The target was a NUDIX domain-containing protein from Chloroflexota.

Target sequence: MPISAYVAKLRAKIGNDLLLLPGVTAVVINSRDEVLLQLRRDTETWAPPSGGVEPGETVADAAIREVFEETGIAVAPARIVAVLSGRGYVVTYPNGDQMATVTTVFRCRPADDSTPRVNDDESLAIRYFPRDDLPENMLPRHRRIIALALKDCAPPYFDPPAQ

Starting binder sequence: GDELVKEFKEVFLKYAKNEEQKEYIEEAVESVIFLLKKKDKSEATLFSLIQFIQEYSYNIDVDIDDVLEDVLEFLDDEDKEDLKELFDNIFNR

Here is the predicted structure of the unmutated complex.
Amino acid sequence: MPISAYVAKLRAKIGNDLLLLPGVTAVVINSRDEVLLQLRRDTETWAPPSGGVEPGETVADAAIREVFEETGIAVAPARIVAVLSGRGYVVTYPNGDQMATVTTVFRCRPADDSTPRVNDDESLAIRYFPRDDLPENMLPRHRRIIALALKDCAPPYFDPPAQ
Amino acid sequence: GDELVKEFKEVFLKYAKNEEQKEYIEEAVESVIFLLKKKDKSEATLFSLIQFIQEYSYNIDVDIDDVLEDVLEFLDDEDKEDLKELFDNIFNR
């Protein structure tokens, strides 16, 4: 998975050591109650668009940029669904890189009826799925994130204190 | 198929301490069955299994090595070796 120029510069200085970075996940739901998902090359599982926040961006800016970069869909963030953080969100990649994220999850709507497409080399496929017919090859956390975004009046979720 | 799903559920439900955890486990099993059923496990599939193991261990508060051993029981010898190697590499074992 290609990393941003910003992260690449950090990796050149610290190698594989743990980086703590802000991230976003965008659950894009259209007017037909369909959810926009990507089939990720690295896991071969379906997931909402996601990625890192770059210097100077708001989390909303990052969500808009990531959805467009991955799918070609312009979106408007509607609300924050969750902030995900803590020990459960540390990944060590096969190349040894360690990354932890503090991730803001947005529910987004598409700005128009454009057809989504594979728009980068990190996705094998891009599709809308009916909310009641989501794909089966999905990691539990992504299924949970979508479920949270589909609740209309829920307050944003946050991970509880570890105590 | 159906037998695999039932057996997998039984193994992982043993960790459930309450109804919330039981619900999580049942959803997690449903989500990962596709990975277990693949005949030839690509690097991406093995990495997805590692992510499942990490996520499960965290959410249920079970030692990650115990979760690994339970997942290994559902793999053939070649896939076991491949998953163990990837796990050891990722976690510096």
């Amino acid at each position: 998975m290609p990393i941003s120029a910003y992260v690449a510069k950090l990796r050149a200085k610290i190698g594989n050591d743990l980086l703590l970075l802000p991230g976003v996940t965008a659950v894009v739901i259209n007017s037909r109650d369909e959810v926009l998902l990507q089939l990720r090359r690295d896991t071969e599982t379906w997931a909402p668009p996601s990625g890192g926040v770059e210097p100077g961006e708001t989390v909303a800016d990052a969500a808009i940029r990531e959805v467009f970069e991955e799918t070609g869909i312009a979106v408007a963030p509607a609300r924050i669904v969750a902030v995900l953080s803590g020990r459960g969100y540390v990944v060590t990649y096969p190349n040894g890189d360690q990354m932890a994220t503090v991730t803001t999850v947005f529910r987004c709507r598409p700005a128009d009826d454009s057809t989504p497409r594979v728009n980068d080399d990190e996705s094998l496929a891009i599709r809308y799925f009916p909310r009641d017919d989501l794909p089966e090859n999905m990691l539990p956390r992504h299924r949970r994130i979508i479920a949270l975004a589909l609740k209309d009046c829920a307050p944003p979720y946050f991970d509880p204190p570890a105590q | 198929g159906d037998e695999l799903v039932k057996e997998f559920k039984e193994v992982f439900l043993k960790y459930a301490k309450n109804e919330e955890q039981k619900e999580y486990i049942e959803e997690a099993v449903e989500s990962v069955i596709f990975l277990l059923k693949k005949k030839d496990k690509s690097e991406a599939t093995l990495f997805s299994l590692i992510q499942f193991i990490q996520e499960y261990s965290y959410n249920i508060d079970v030692d990650i090595d115990d979760v690994l051993e339970d997942v290994l029981e559902f793999l053939d010898d070649e896939d076991k070796e491949d998953l163990k190697e990837l796990f050891d590499n990722i976690f510096n074992r």

All structures and outcomes here came from computation, with no affinities measured.

## Mutant 1: Q54L, Y58Q

Q54L and Y58Q, both in binder helix 3, were predicted to diminish binding. Q54 had hydrogen-bonded to the backbone of target V90, which a leucine side chain cannot do, and L54 only grazed the surface. Q58 kept the tyrosine's contacts with target R87 and G88 and reached V90. Either edit could have been responsible, and the starting design remained the baseline.

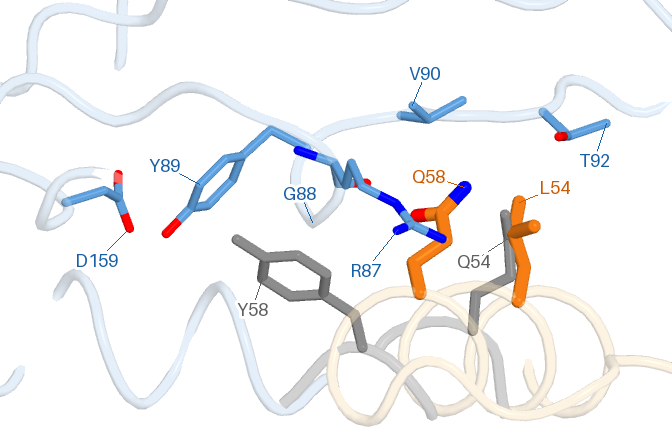
Q54L and Y58Q near target R87, G88, V90 and T92, with old side chains gray, new ones orange and target residues blue. These views use one predicted model apiece and draw its polar contacts as dashes; some don't hold up in repeat predictions, and the text doesn't count them.

## Mutant 2: F34Y, F47L, I90L

With F34Y, F47L and I90L, the design was a far poorer predicted binder and could not be placed reliably on the target. In the baseline, F34 lay against target E136 and N137, F47 against T43, Y93 and P94, and I90 against T92 and P94. Losing the ring at 47 plausibly hurt, though that edit was not isolated.

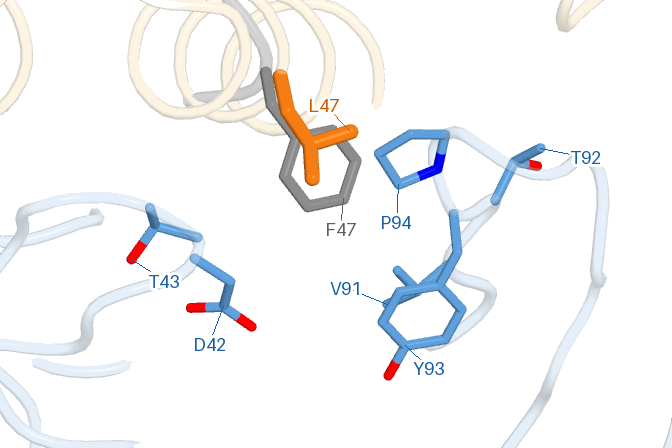
F47L beside target T43, Y93 and P94.

## Mutant 3: S31Y

S31Y, in helix 2, was predicted to be deleterious. The serine had hydrogen-bonded to target R143 and the backbone of M138. Tyrosine lay across target T45 and M138 to P140 but made neither bond, and binder A28 lost touch with P140. A bulky ring apparently could not substitute for a small, well-placed hydroxyl.

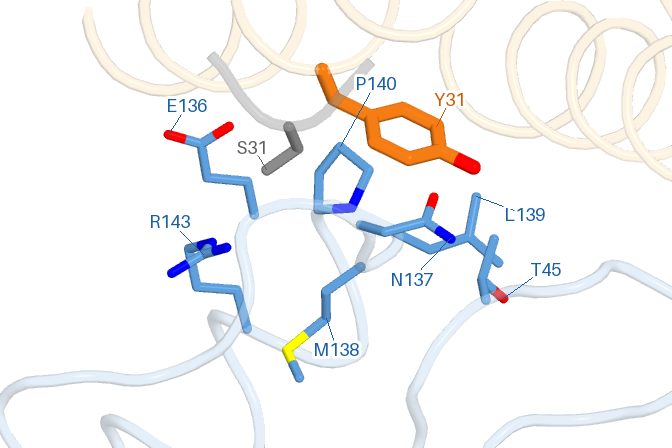
S31Y with target T45, M138, P140 and R143.

## Mutant 4: E30D, L35S, A44L

The combination of E30D, L35S and A44L was expected to be a much weaker binder, and its binding mode was uncertain. Binder E30 and L35 had made little or no contact, whereas A44 sat against target T43 and E44. Leucine may have crowded that spot, or serine at 35 may have loosened the binder's own packing.

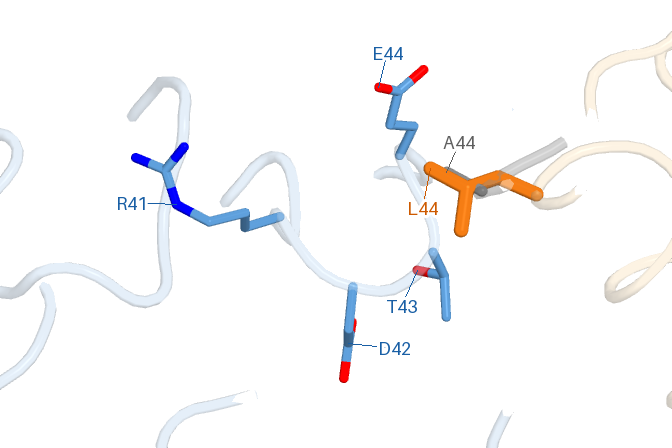
A44L next to target R41, D42, T43 and E44.

## Mutant 5: F47L, S48G, Y58M

F47L, S48G and Y58M were predicted to diminish binding sharply, leaving no dependable model of the complex. Helix 3 gave up aromatic rings at 47 and 58, along with the hydroxyl of S48, a residue that had bonded to the backbone of target T43. Glycine also tends to destabilize helices, so several causes were possible.

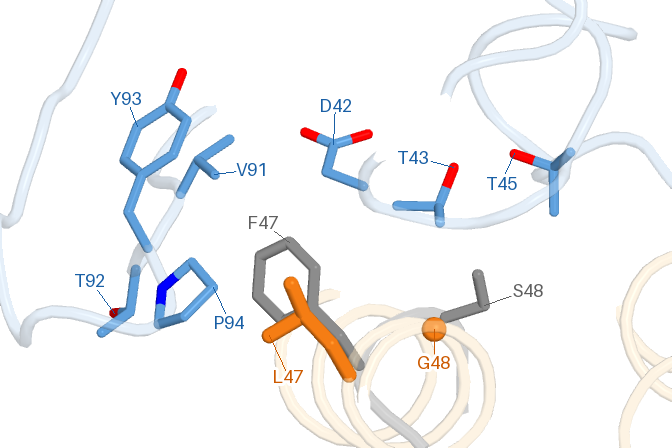
F47L and S48G near target T43, Y93 and P94.

## Mutant 6: Y24M

Y24M made a poorer predicted binder. The tyrosine in helix 2 had only brushed target P140, and methionine made no consistent contact. Binder E55 also lost its contact with P140. Aromatic rings pair well with proline, so even a peripheral ring may have helped seat this part of the binder.

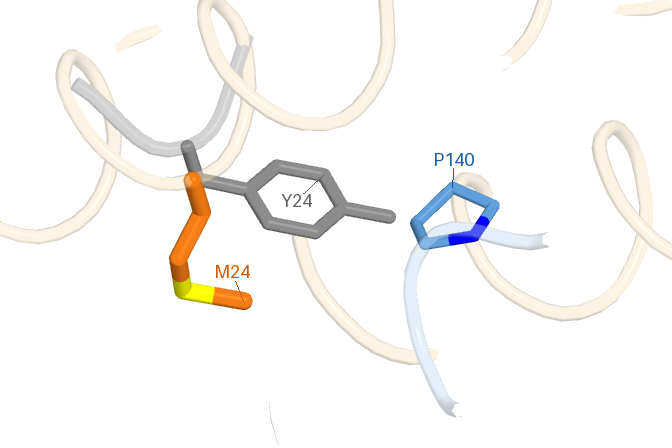
Y24M beside target P140.

## Mutant 7: K38Y, F52M

Together, K38Y and F52M were predicted to be neutral. The loop edit at 38 removed a salt bridge to target E44, but binder T45 gained a hydrogen bond to that glutamate. M52 settled against target P140, which F52 had scarcely reached. Gains and losses may have cancelled, and neither edit was kept.

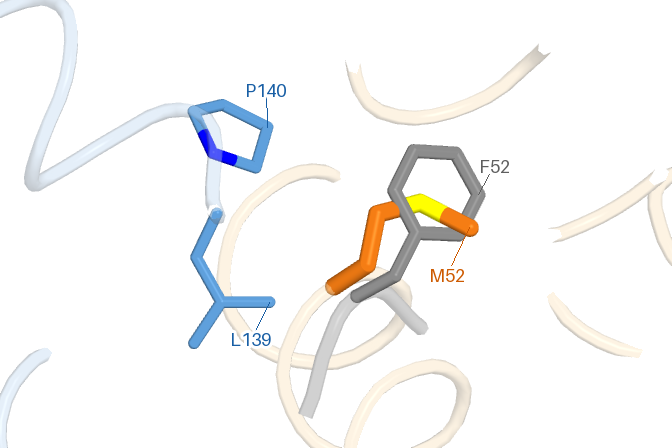
F52M with target L139 and P140.

## Mutant 8: F34A, S48T, E55A

F34A, S48T and E55A were predicted to be highly deleterious, and no trustworthy placement emerged. Binder E55 had touched target P140 and held R141 through both a salt bridge and a backbone hydrogen bond. Alanine offered no such charge, while F34A removed the ring beside target E136 and N137. The effects of these and of the branched threonine at 48 could not be separated.

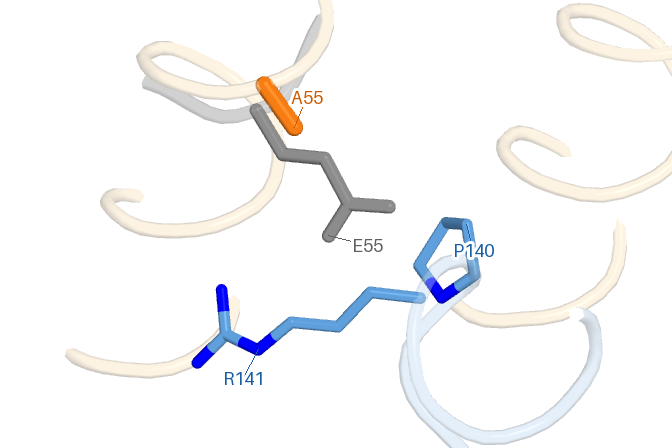
E55A, laid onto the baseline's pose, near target P140 and R141.

## Mutant 9: Y24L, E55P, L86F

A much weaker binder was expected from Y24L, E55P and L86F, again without a reliable arrangement on the target. Y24 and L86 had only skimmed target P140 and P94, respectively. E55P was the likeliest culprit, since it both removed the partner of target R141 and put a helix-breaking proline in helix 3, but it was not tested alone.

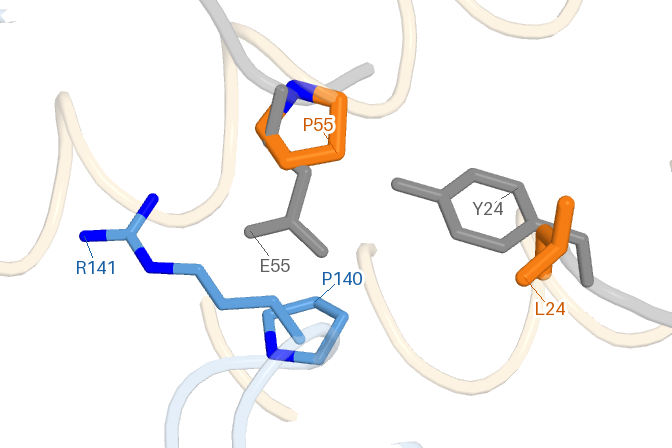
E55P and Y24L, laid onto the baseline's pose, by target P140 and R141.

## Mutant 10: A28M, S31T

The pair A28M and S31T was predicted to diminish binding. M28 touched target P140 as alanine had. T31 kept the serine's hydrogen bonds and added one to the backbone of target E136, though it no longer touched P140. Binder Q54 lost its bond to target V90. These mixed changes did not clearly explain the decline.

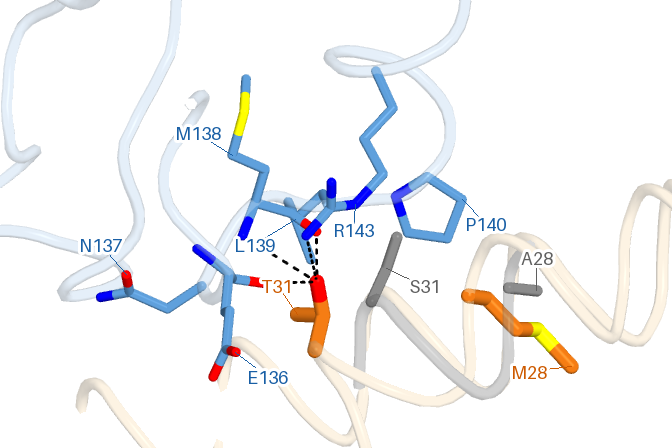
A28M and S31T with target E136, M138, P140 and R143.

## Mutant 11: F47W

F47W was predicted to boost binding. Tryptophan retained the contacts with target T43, Y93 and P94, extended to D42 and V91, and hydrogen-bonded to the backbone of T92. Its larger ring and indole NH, a donor that phenylalanine lacks, probably suited this partly polar patch. Binder A44 also reached target D42 and binder T45 bonded to target E44, although the bond from Q54 to V90 was lost. This mutant became the baseline.

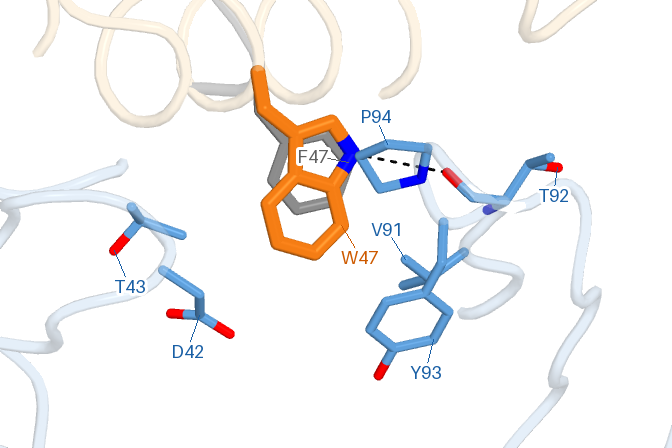
F47W among target D42, T43 and V91 to P94.

## Mutant 12: A28P, F34M, K38E

Adding A28P, F34M and K38E gave a far poorer predicted binder. P28 and M34 still met the target at P140 and N137, but E38 replaced the salt bridge to target E44 with a like-charge pairing, and binder T45 lost its bond to E44. Repulsion and a proline within helix 2 were both plausible causes.

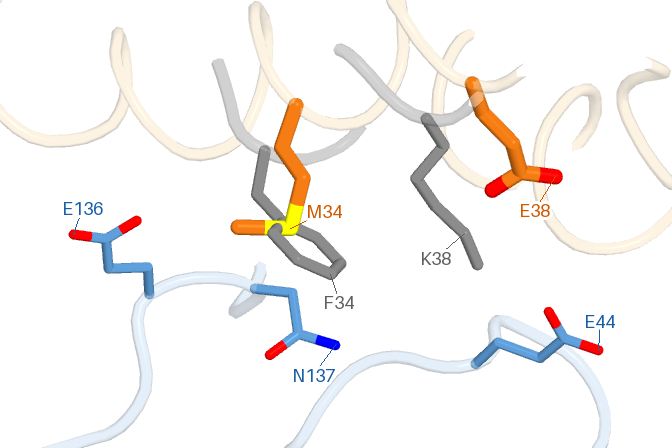
F34M and K38E near target E44, E136 and N137.

## Mutant 13: A44P

A44P was expected to yield a weaker binder. Proline touched target D42, T43 and E44 just as alanine had, so the contacts did not account for the result. Its rigid ring may have subtly altered the binder's backbone early in helix 3.

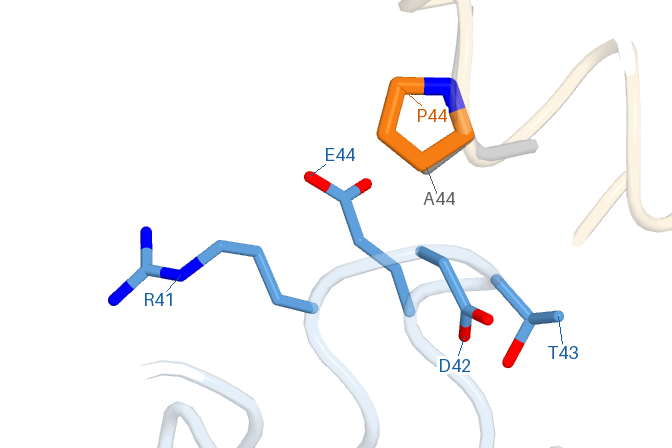
A44P against target D42, T43 and E44.

## Mutant 14: A28N, D79N, N89Q

A28N, D79N and N89Q were jointly predicted to be beneficial. N28 stayed against target P140, and position 79 remained off the interface. In helix 5, the longer Q89 hydrogen-bonded to the backbone of target P94, a bond N89 had made at the start but lacked in the baseline. Binder Y24 closed onto P140, while S31 traded its P140 contact for a bond to the backbone of target E136. Binder E30 came close to the like-charged E136. No edit could be credited alone, and all three entered the baseline.

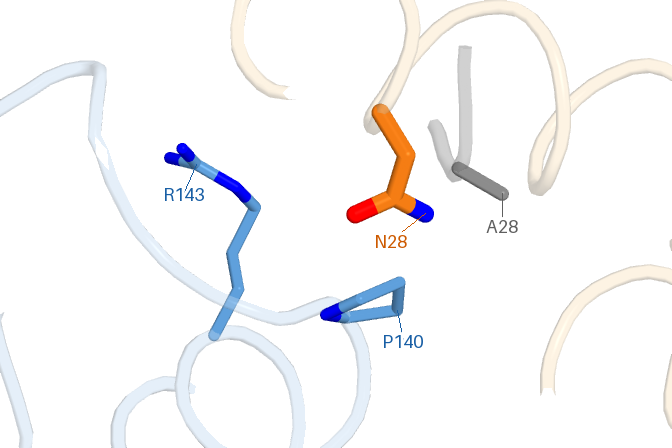
A28N near target P140 and R143.

## Mutant 15: W47Q

W47Q was predicted to be strongly deleterious. Glutamine made only glancing contact with target D42, T43 and P94, and the backbone bond to T92 vanished. Binder A44 and T45 also lost their links to target D42 and E44, respectively. Since glutamine can donate hydrogen bonds too, this position apparently needed a broad ring more than polarity alone.

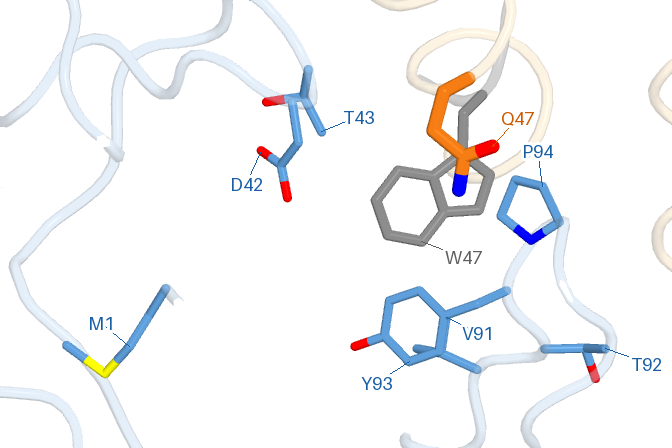
W47Q with target D42, T43, T92 and P94.

## Mutant 16: Y24F, I90M

Y24F with I90M was expected to be a stronger binder. F24 stayed against target P140, suggesting that the tyrosine hydroxyl was dispensable. Where I90 had touched only target T92, the longer, flexible M90 also covered Y93 and P94. That may have driven the gain, though neither edit was isolated. The intermittent bond from binder Q54 to target V90 was absent. Both edits were kept.

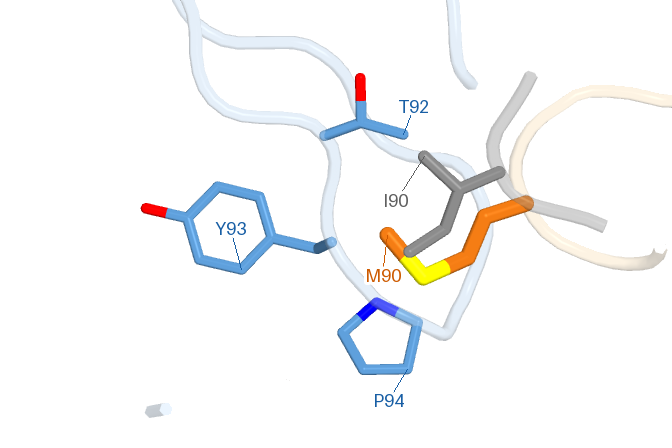
I90M against target T92, Y93 and P94.

## What the predictions favored

Mutant 16 was the best design overall, carrying Y24F, A28N, F47W, D79N, N89Q and I90M. It was a far better predicted binder than the starting design, with a confidently modelled interface.

Final binder sequence: GDELVKEFKEVFLKYAKNEEQKEFIEENVESVIFLLKKKDKSEATLWSLIQFIQEYSYNIDVDIDDVLEDVLEFLDDENKEDLKELFDQMFNR

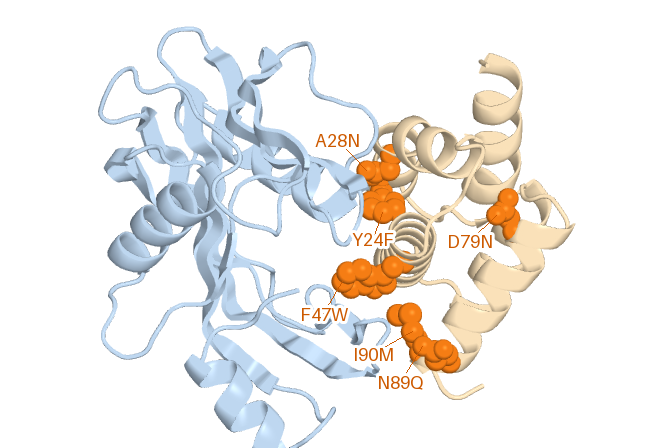
The whole final complex, with the target pale blue, the binder pale orange and side chains differing from the start as orange spheres.

The predictions most clearly favored a large aromatic residue at binder position 47, with tryptophan spanning target D42, T43 and V91 to P94 and bonding to the T92 backbone. Methionine at 90 and glutamine at 89 engaged the same stretch, though each arrived with other edits. Around target P140, the models preferred a ring at binder 24 and a small hydroxyl at 31, bonding to R143 and the M138 backbone.

The best design also kept binder E55 paired with target R141, K38 with target E44, S48 bonded to the T43 backbone, and rings at 34 and 58. Evidence for these came from combined edits, and the K38 salt bridge was lost without predicted cost in one mutant.

The predictions argued against glutamine at binder 47, tyrosine at 31, methionine at 24 and proline at 44. Less directly, they disfavored leucine at 47, prolines at 28 or 55, removing the acid at 55, and placing an acid opposite target E44.